Review of a minibinder against a Micromonospora anti-sigma factor antagonist

The target was an anti-sigma factor antagonist from Micromonospora, possibly a single domain of it: MIPIPTWQHHVRVEHDRSVLTLSGEIDVNAAARLLDLLTATINTAELVEVDVHAVEFIDSTVISALITARNTATAVGRRLVLVNATGRVRRILQITGVLDSLLPGSS

The starting binder, 70 residues long: SARARMIVRELAKALEAGDEDDTELLVQAVLYFAPDGHLQDFFRENREQRLPPGARAFIQYLLDEIERNQ

Predicted structure:
């Protein structure tokens, strides 16, 4: 079996925010690494935008990692928000009732 | 909780309709509220394949567990 990565990430640190771009299919096999990545990104800026426009799939463990990271940011007076959630990703976040807690405020 | 029961009902509908994409999504929604390591492993290993008949039995058992704990 040839190991092929199912997901990728890129962090861009800007003056007033960091943008963490995720892509691919993210599941339980990536959840611990994703949480570490989210937590490290919180340390780079007062605002972290997690851009999921290219994410094709997330499972329950990834949802938990996102909520944990958002709560971690809030606990240290910072913000972590999800941007560009569409398709299946948006739908599972809506169904579980967590989408509003991950969205930016009214913009 | 009312949301967990709603998700269980939607999962039953997806199973009855044979909507495997919706079934996969709804199983993950159930697992968010009631994590089960064995079920998580089962669906991870079978995500790229249609659910076998044994998967439906596991799903029904989990749904029963959620309802019993409410």
């Amino acid at each position: 079996m040839i190991p092929i990565p199912t997901w990728q990430h890129h962090v861009r640190v800007e003056h007033d925010r960091s943008v963490l771009t995720l892509s691919g299919e993210i599941d339980v096999n990536a959840a611990a690494r994703l949480l570490d990545l989210l937590t490290a990104t919180i340390n780079t800026a007062e605002l972290v935008e997690v851009d999921v426009h290219a994410v094709e799939f997330i499972d329950s463990t990834v949802i938990s990692a996102l909520i944990t990271a958002r709560n971690t940011a809030t606990a240290v007076g910072r913000r972590l928000v999800l941007v560009n959630a569409t398709g299946r990703v948006r739908r599972i976040l809506q169904i579980t009732g967590v989408l509003d807690s991950l969205l930016p405020g009214s913009s | 909780s009312a949301r967990a029961r709603m998700i269980v009902r939607e999962l039953a509908k997806a199973l009855e309709a044979g909507d495997e994409d919706d079934t996969e999504l709804l199983v993950q929604a159930v697992l968010y509220f009631a994590p089960d390591g064995h079920l998580q492993d089962f669906f991870r290993e079978n995500r790229e394949q249609r659910l076998p008949p044994g998967a439906r039995a596991f799903i029904q058992y989990l749904l029963d567990e959620i309802e019993r704990n409410q």

Nothing here was tested at the bench; all structures and effects on binding are computed predictions.

The first mutant, made with the starting binder as the template, carried Leu26Tyr in helix 2, where the leucine lay against target Ile95. Predicted binding was about unchanged, and the template stayed. Tyrosine met the same isoleucine, apparently an even trade in this setting.

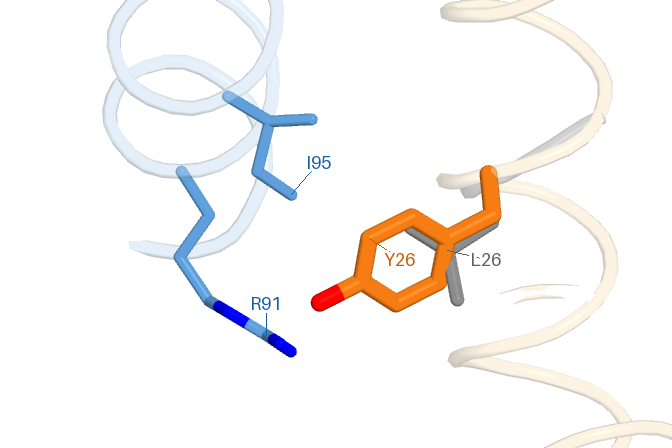
Leu26Tyr beside target Arg91 and Ile95, with the old side chain gray, the new one orange and target residues blue. Here and below, any dashes link polar atoms that lie close in one sampled model; the discussion ignores those that don't recur across predictions.

Arg44Glu reversed the charge of a helix 3 residue that touched target Val28. The mutant was predicted to bind worse. It had no reliable docked arrangement, so the cause is uncertain, though glutamate may have been unwelcome near target Asp27.

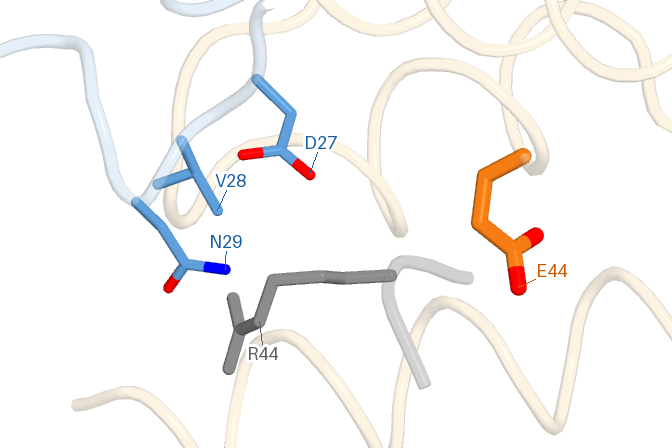
Arg44Glu laid onto the template's pose, near target Asp27, Val28 and Asn29.

Leu25Ile altered a helix 2 side chain nestled against target Arg88, Arg91 and Ile92. It came out level in the prediction and was not kept. Isoleucine reached the same residues, suggesting that either branched hydrocarbon suited this patch.

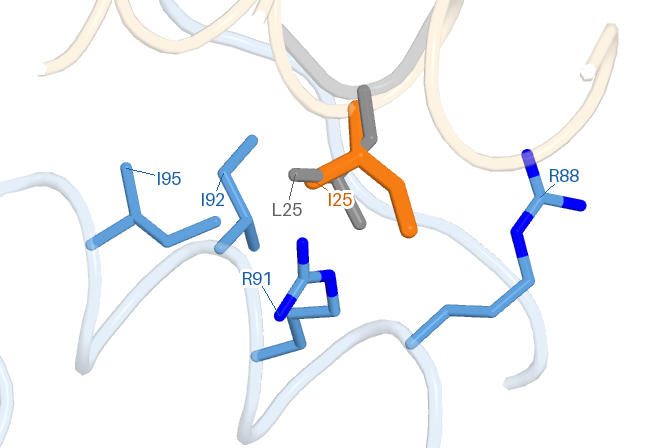
Leu25Ile with target Arg88, Arg91, Ile92 and Ile95.

In helix 1, Ile7Arg replaced another partner of target Ile95. This mutant was far inferior by the score and could not be placed with confidence. A long, charged side chain was probably a poor substitute in a nonpolar contact.

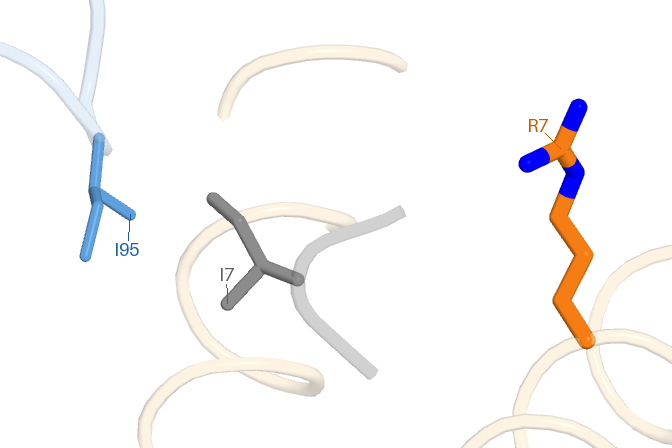
Ile7Arg laid onto the template's pose, beside target Ile95.

Gln28His changed a helix 2 glutamine that rested on target Asp59 and Ile92 and hydrogen-bonded to both the backbone and side chain of target Ser60. The result was a far poorer predicted binder. No dependable pose emerged; the rigid ring likely could not place a donor and acceptor where the amide had.

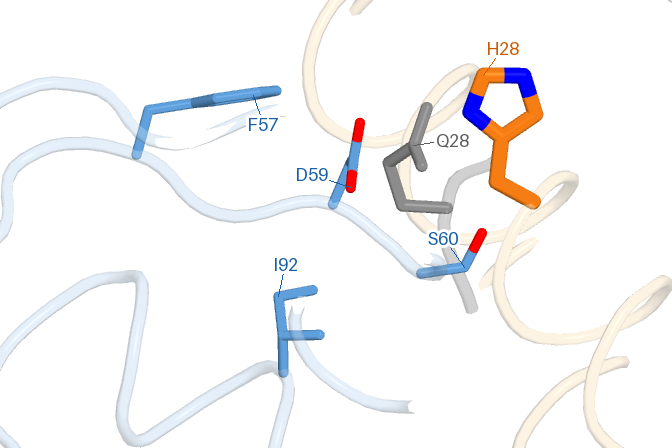
Gln28His with target Phe57, Asp59, Ser60 and Ile92.

Asp22Tyr put an aromatic ring where helix 2 formed a salt bridge with target Arg91. It came out far behind in the prediction. Its placement was uncertain, but tyrosine has no negative charge to offer the arginine, which plausibly explains the drop.

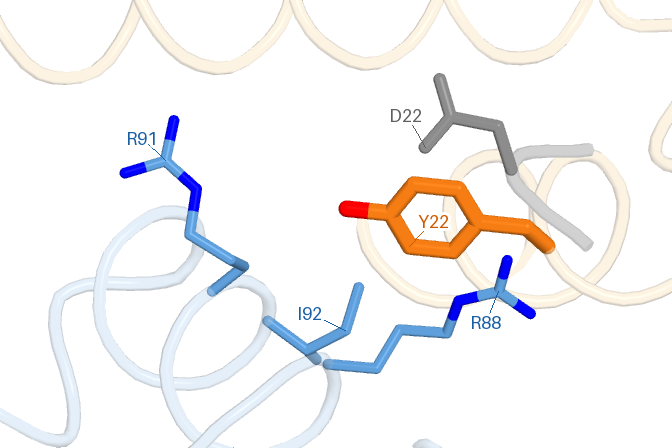
Asp22Tyr with target Arg88, Arg91 and Ile92.

Gln28Ser shortened the binder's hydrogen-bonding partner for target Ser60. The mutant was inferior by the score and gave no trustworthy pose. Serine is polar, but was probably too short to span the gap that glutamine had bridged.

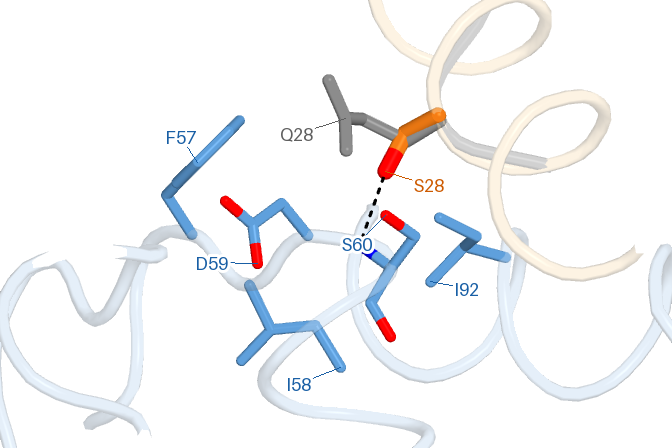
Gln28Ser with target Phe57, Ile58, Asp59, Ser60 and Ile92.

Asp36Gln removed a negative charge from a helix 2 position that had no consistent contact with the target. It was predicted to bind better and became the template. Glutamine made no lasting contact either, so the contacts did not explain the gain.

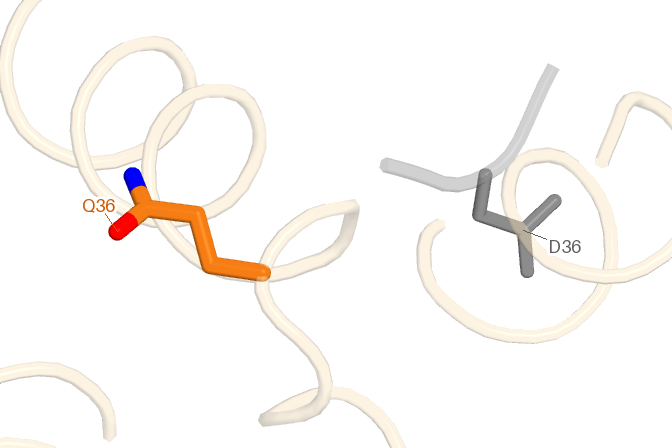
Asp36Gln, with the old binder laid onto the new pose and no target residue near enough to draw.

On that template, Gln28Phe replaced the glutamine, which still touched target Asp59 and bonded to Ser60. Predicted binding was far worse. The ring lay against target Ser60 and Ile63, and the binder shifted: its Ile7, Glu10 and Asp21 gained contacts with target Thr96, Ile95 and Phe57, respectively, while its Arg3 let go of target Ile95 and Thr96 and its Glu24 left Phe57. The added packing apparently could not repay the lost hydrogen bonds.

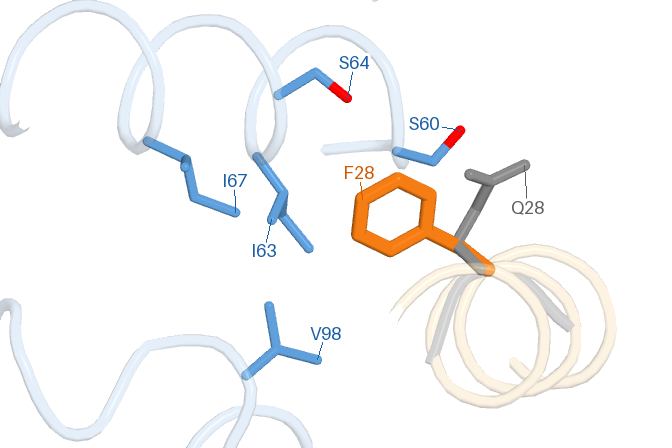
Gln28Phe, with the old binder laid onto the new pose, near target Ser60, Ile63, Ser64, Ile67 and Val98.

Glu24Phe exchanged a helix 2 glutamate that leaned on target Phe57. This was a poorer predicted binder, although the new ring also touched Phe57. The acid may have mattered because of nearby target Arg88, with which it had paired in the starting design.

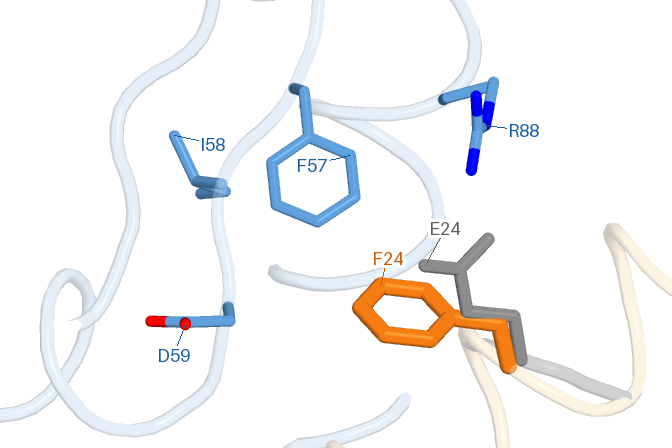
Glu24Phe with target Phe57, Ile58, Asp59 and Arg88.

Arg3Val changed the helix 1 arginine that hydrogen-bonded to the backbone of target Ile95 and touched Thr96. The mutant fell far behind in the prediction, with no convincing docked structure. Valine is short and has no side-chain donor, so it presumably gave up that anchor.

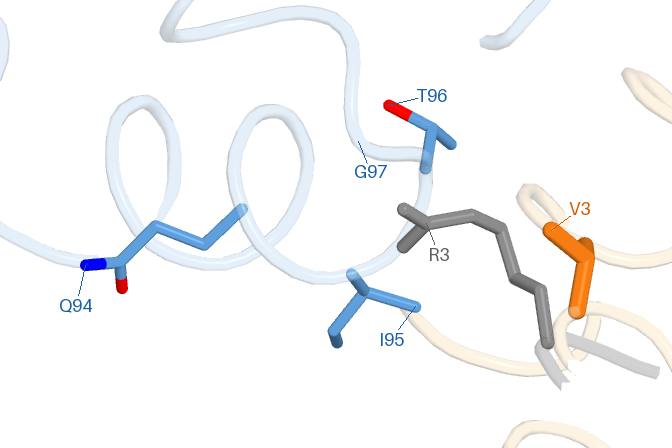
Arg3Val laid onto the template's pose, near target Gln94, Ile95, Thr96 and Gly97.

Pro35Ser replaced a helix 2 proline that had no regular partner on the target. It was superior by the score and was carried forward with Gln36. Serine only grazed target Ser64, which hardly explains the result; relieving proline's constraint on the helix backbone may have helped.

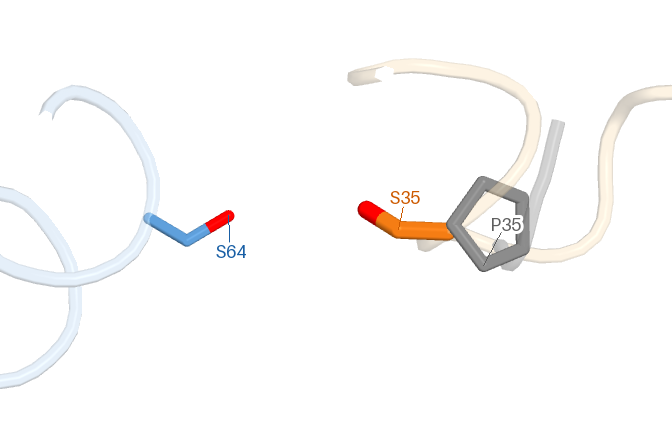
Pro35Ser beside target Ser64.

Leu26Tyr was then made on the template carrying Ser35 and Gln36, where the leucine still met target Ile95. This time it came out ahead in the prediction and was kept. Tyrosine again lay against Ile95, so the contacts did not show why the outcome differed. The intervening mutations may have subtly changed how the larger ring was seated.

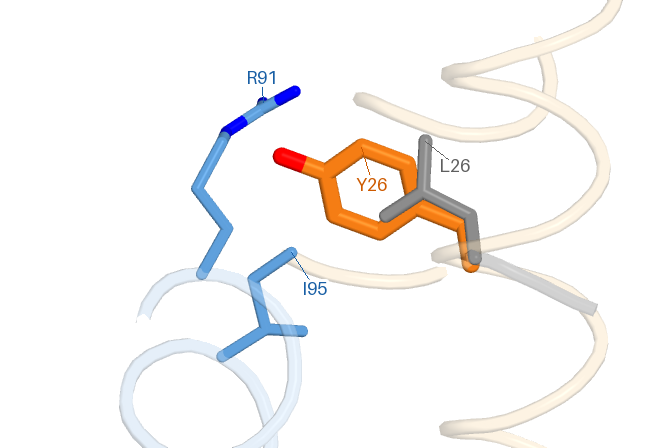
Leu26Tyr in the later template, with target Arg91 and Ile95.

Phe33Leu trimmed a helix 2 side chain that pressed on target Thr96. The mutant was a better predicted binder and became the template. Leucine only brushed Thr96, while binder Tyr32 gained contact with target Ser64 and binder Asp21 lost a salt bridge to target Arg88. Less bulk perhaps let this end of the helix settle more comfortably.

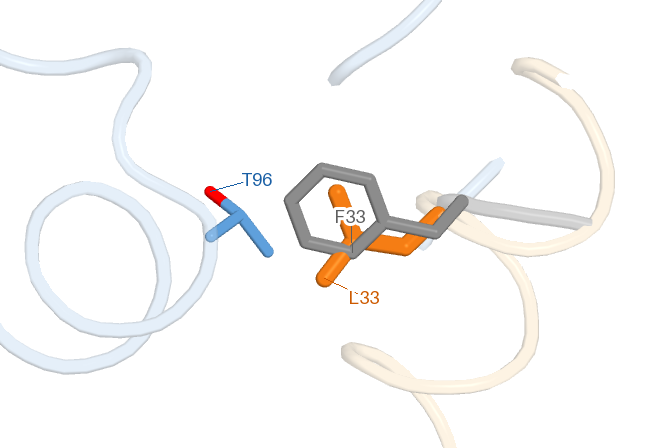
Phe33Leu beside target Thr96.

Leu25Arg introduced a positive charge where the binder's leucine now touched target Arg91 and Ile95. It was predicted to bind far worse. The arginine reached target Arg91, Ile92 and Ile95, but its charge sat close to that of Arg91, and repulsion probably outweighed the packing.

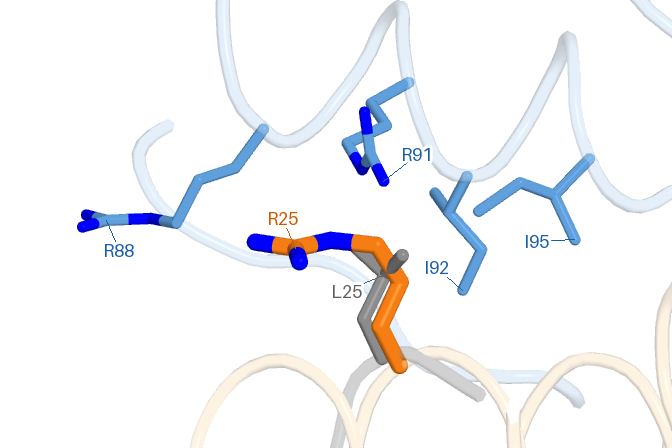
Leu25Arg with target Arg88, Arg91, Ile92 and Ile95.

Asp22Glu lengthened the binder's acidic partner for target Arg91. The two designs were comparable by the score, and aspartate stayed. The salt bridge survived, suggesting that charge mattered more here than exact length.

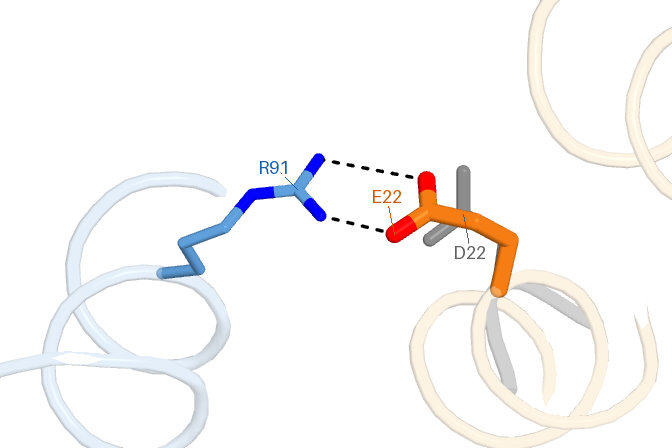
Asp22Glu beside target Arg91.

Leu25Ile was repeated on the current template, whose leucine lay against target Arg91 and Ile95. Again the prediction hardly moved, and leucine was retained. Isoleucine touched target Arg88 and Ile92 instead, seemingly exchanging one set of nonpolar contacts for an equivalent one.

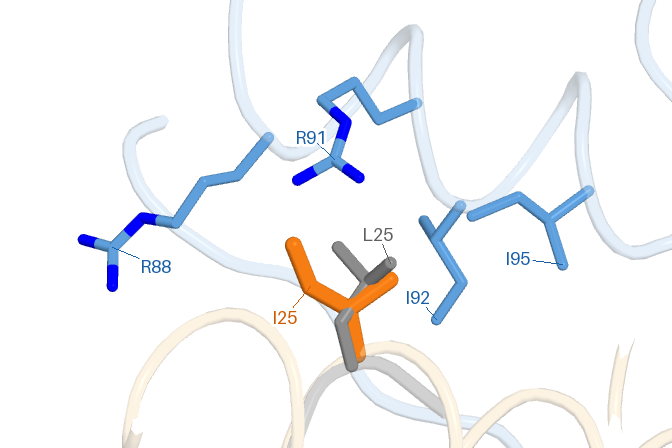
Leu25Ile in the later template, with target Arg88, Arg91, Ile92 and Ile95.

Tyr26Asn put a small amide in place of the binder's ring on target Ile95. It came out behind in the prediction. Asparagine scarcely reached Ile95, and binder Ile7 lost its contact there too. Binder Met6 and Ala29 picked up contacts with that isoleucine and binder Asp21 paired with target Arg88, but these apparently did not make up for a large side chain at position 26.

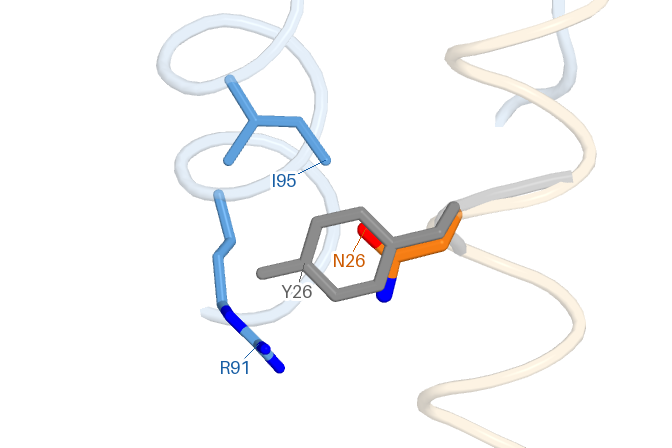
Tyr26Asn with target Arg91 and Ile95.

The best design overall combined Leu26Tyr, Phe33Leu, Pro35Ser and Asp36Gln. It had a confidently modelled interface and was predicted to bind far better than the starting binder.

Its sequence: SARARMIVRELAKALEAGDEDDTELYVQAVLYLASQGHLQDFFRENREQRLPPGARAFIQYLLDEIERNQ

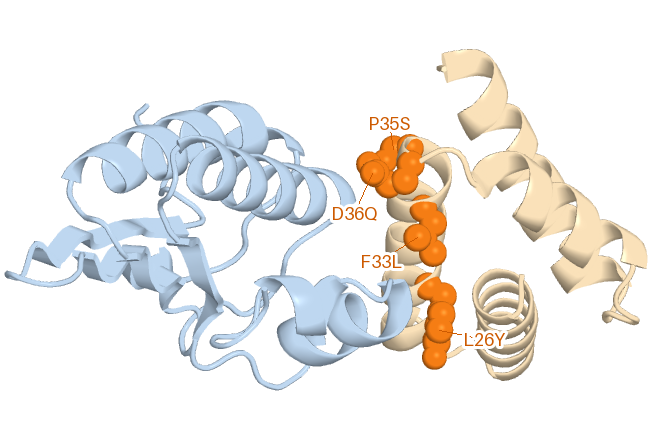
The final complex, with the target pale blue, the binder pale orange and the side chains changed by Leu26Tyr, Phe33Leu, Pro35Ser and Asp36Gln as orange spheres.

The predictions favored a binder that covered target Ile95 with nonpolar surface and held polar anchors around it. The cover came from binder Ile7, leucine or isoleucine at 25, and a large residue at 26, where tyrosine beat leucine only in the later template. The anchors were Arg3 to the backbone of target Ile95, Gln28 to target Ser60, and either acid at 22 to target Arg91, supported by Glu24 against target Phe57 and Arg88. Binder Tyr32 lay across target Ser60, Ile63, Ser64, Thr96 and Val98, although no mutation tested its importance. At the binder's edge, Leu33, Ser35 and Gln36 were preferred despite little or no direct contact.

The predictions disfavored arginine at binder positions 7 and 25, aromatic rings in place of the acids at 22 and 24, valine at 3, a small polar residue at 26, glutamate at 44, and every replacement tried for Gln28.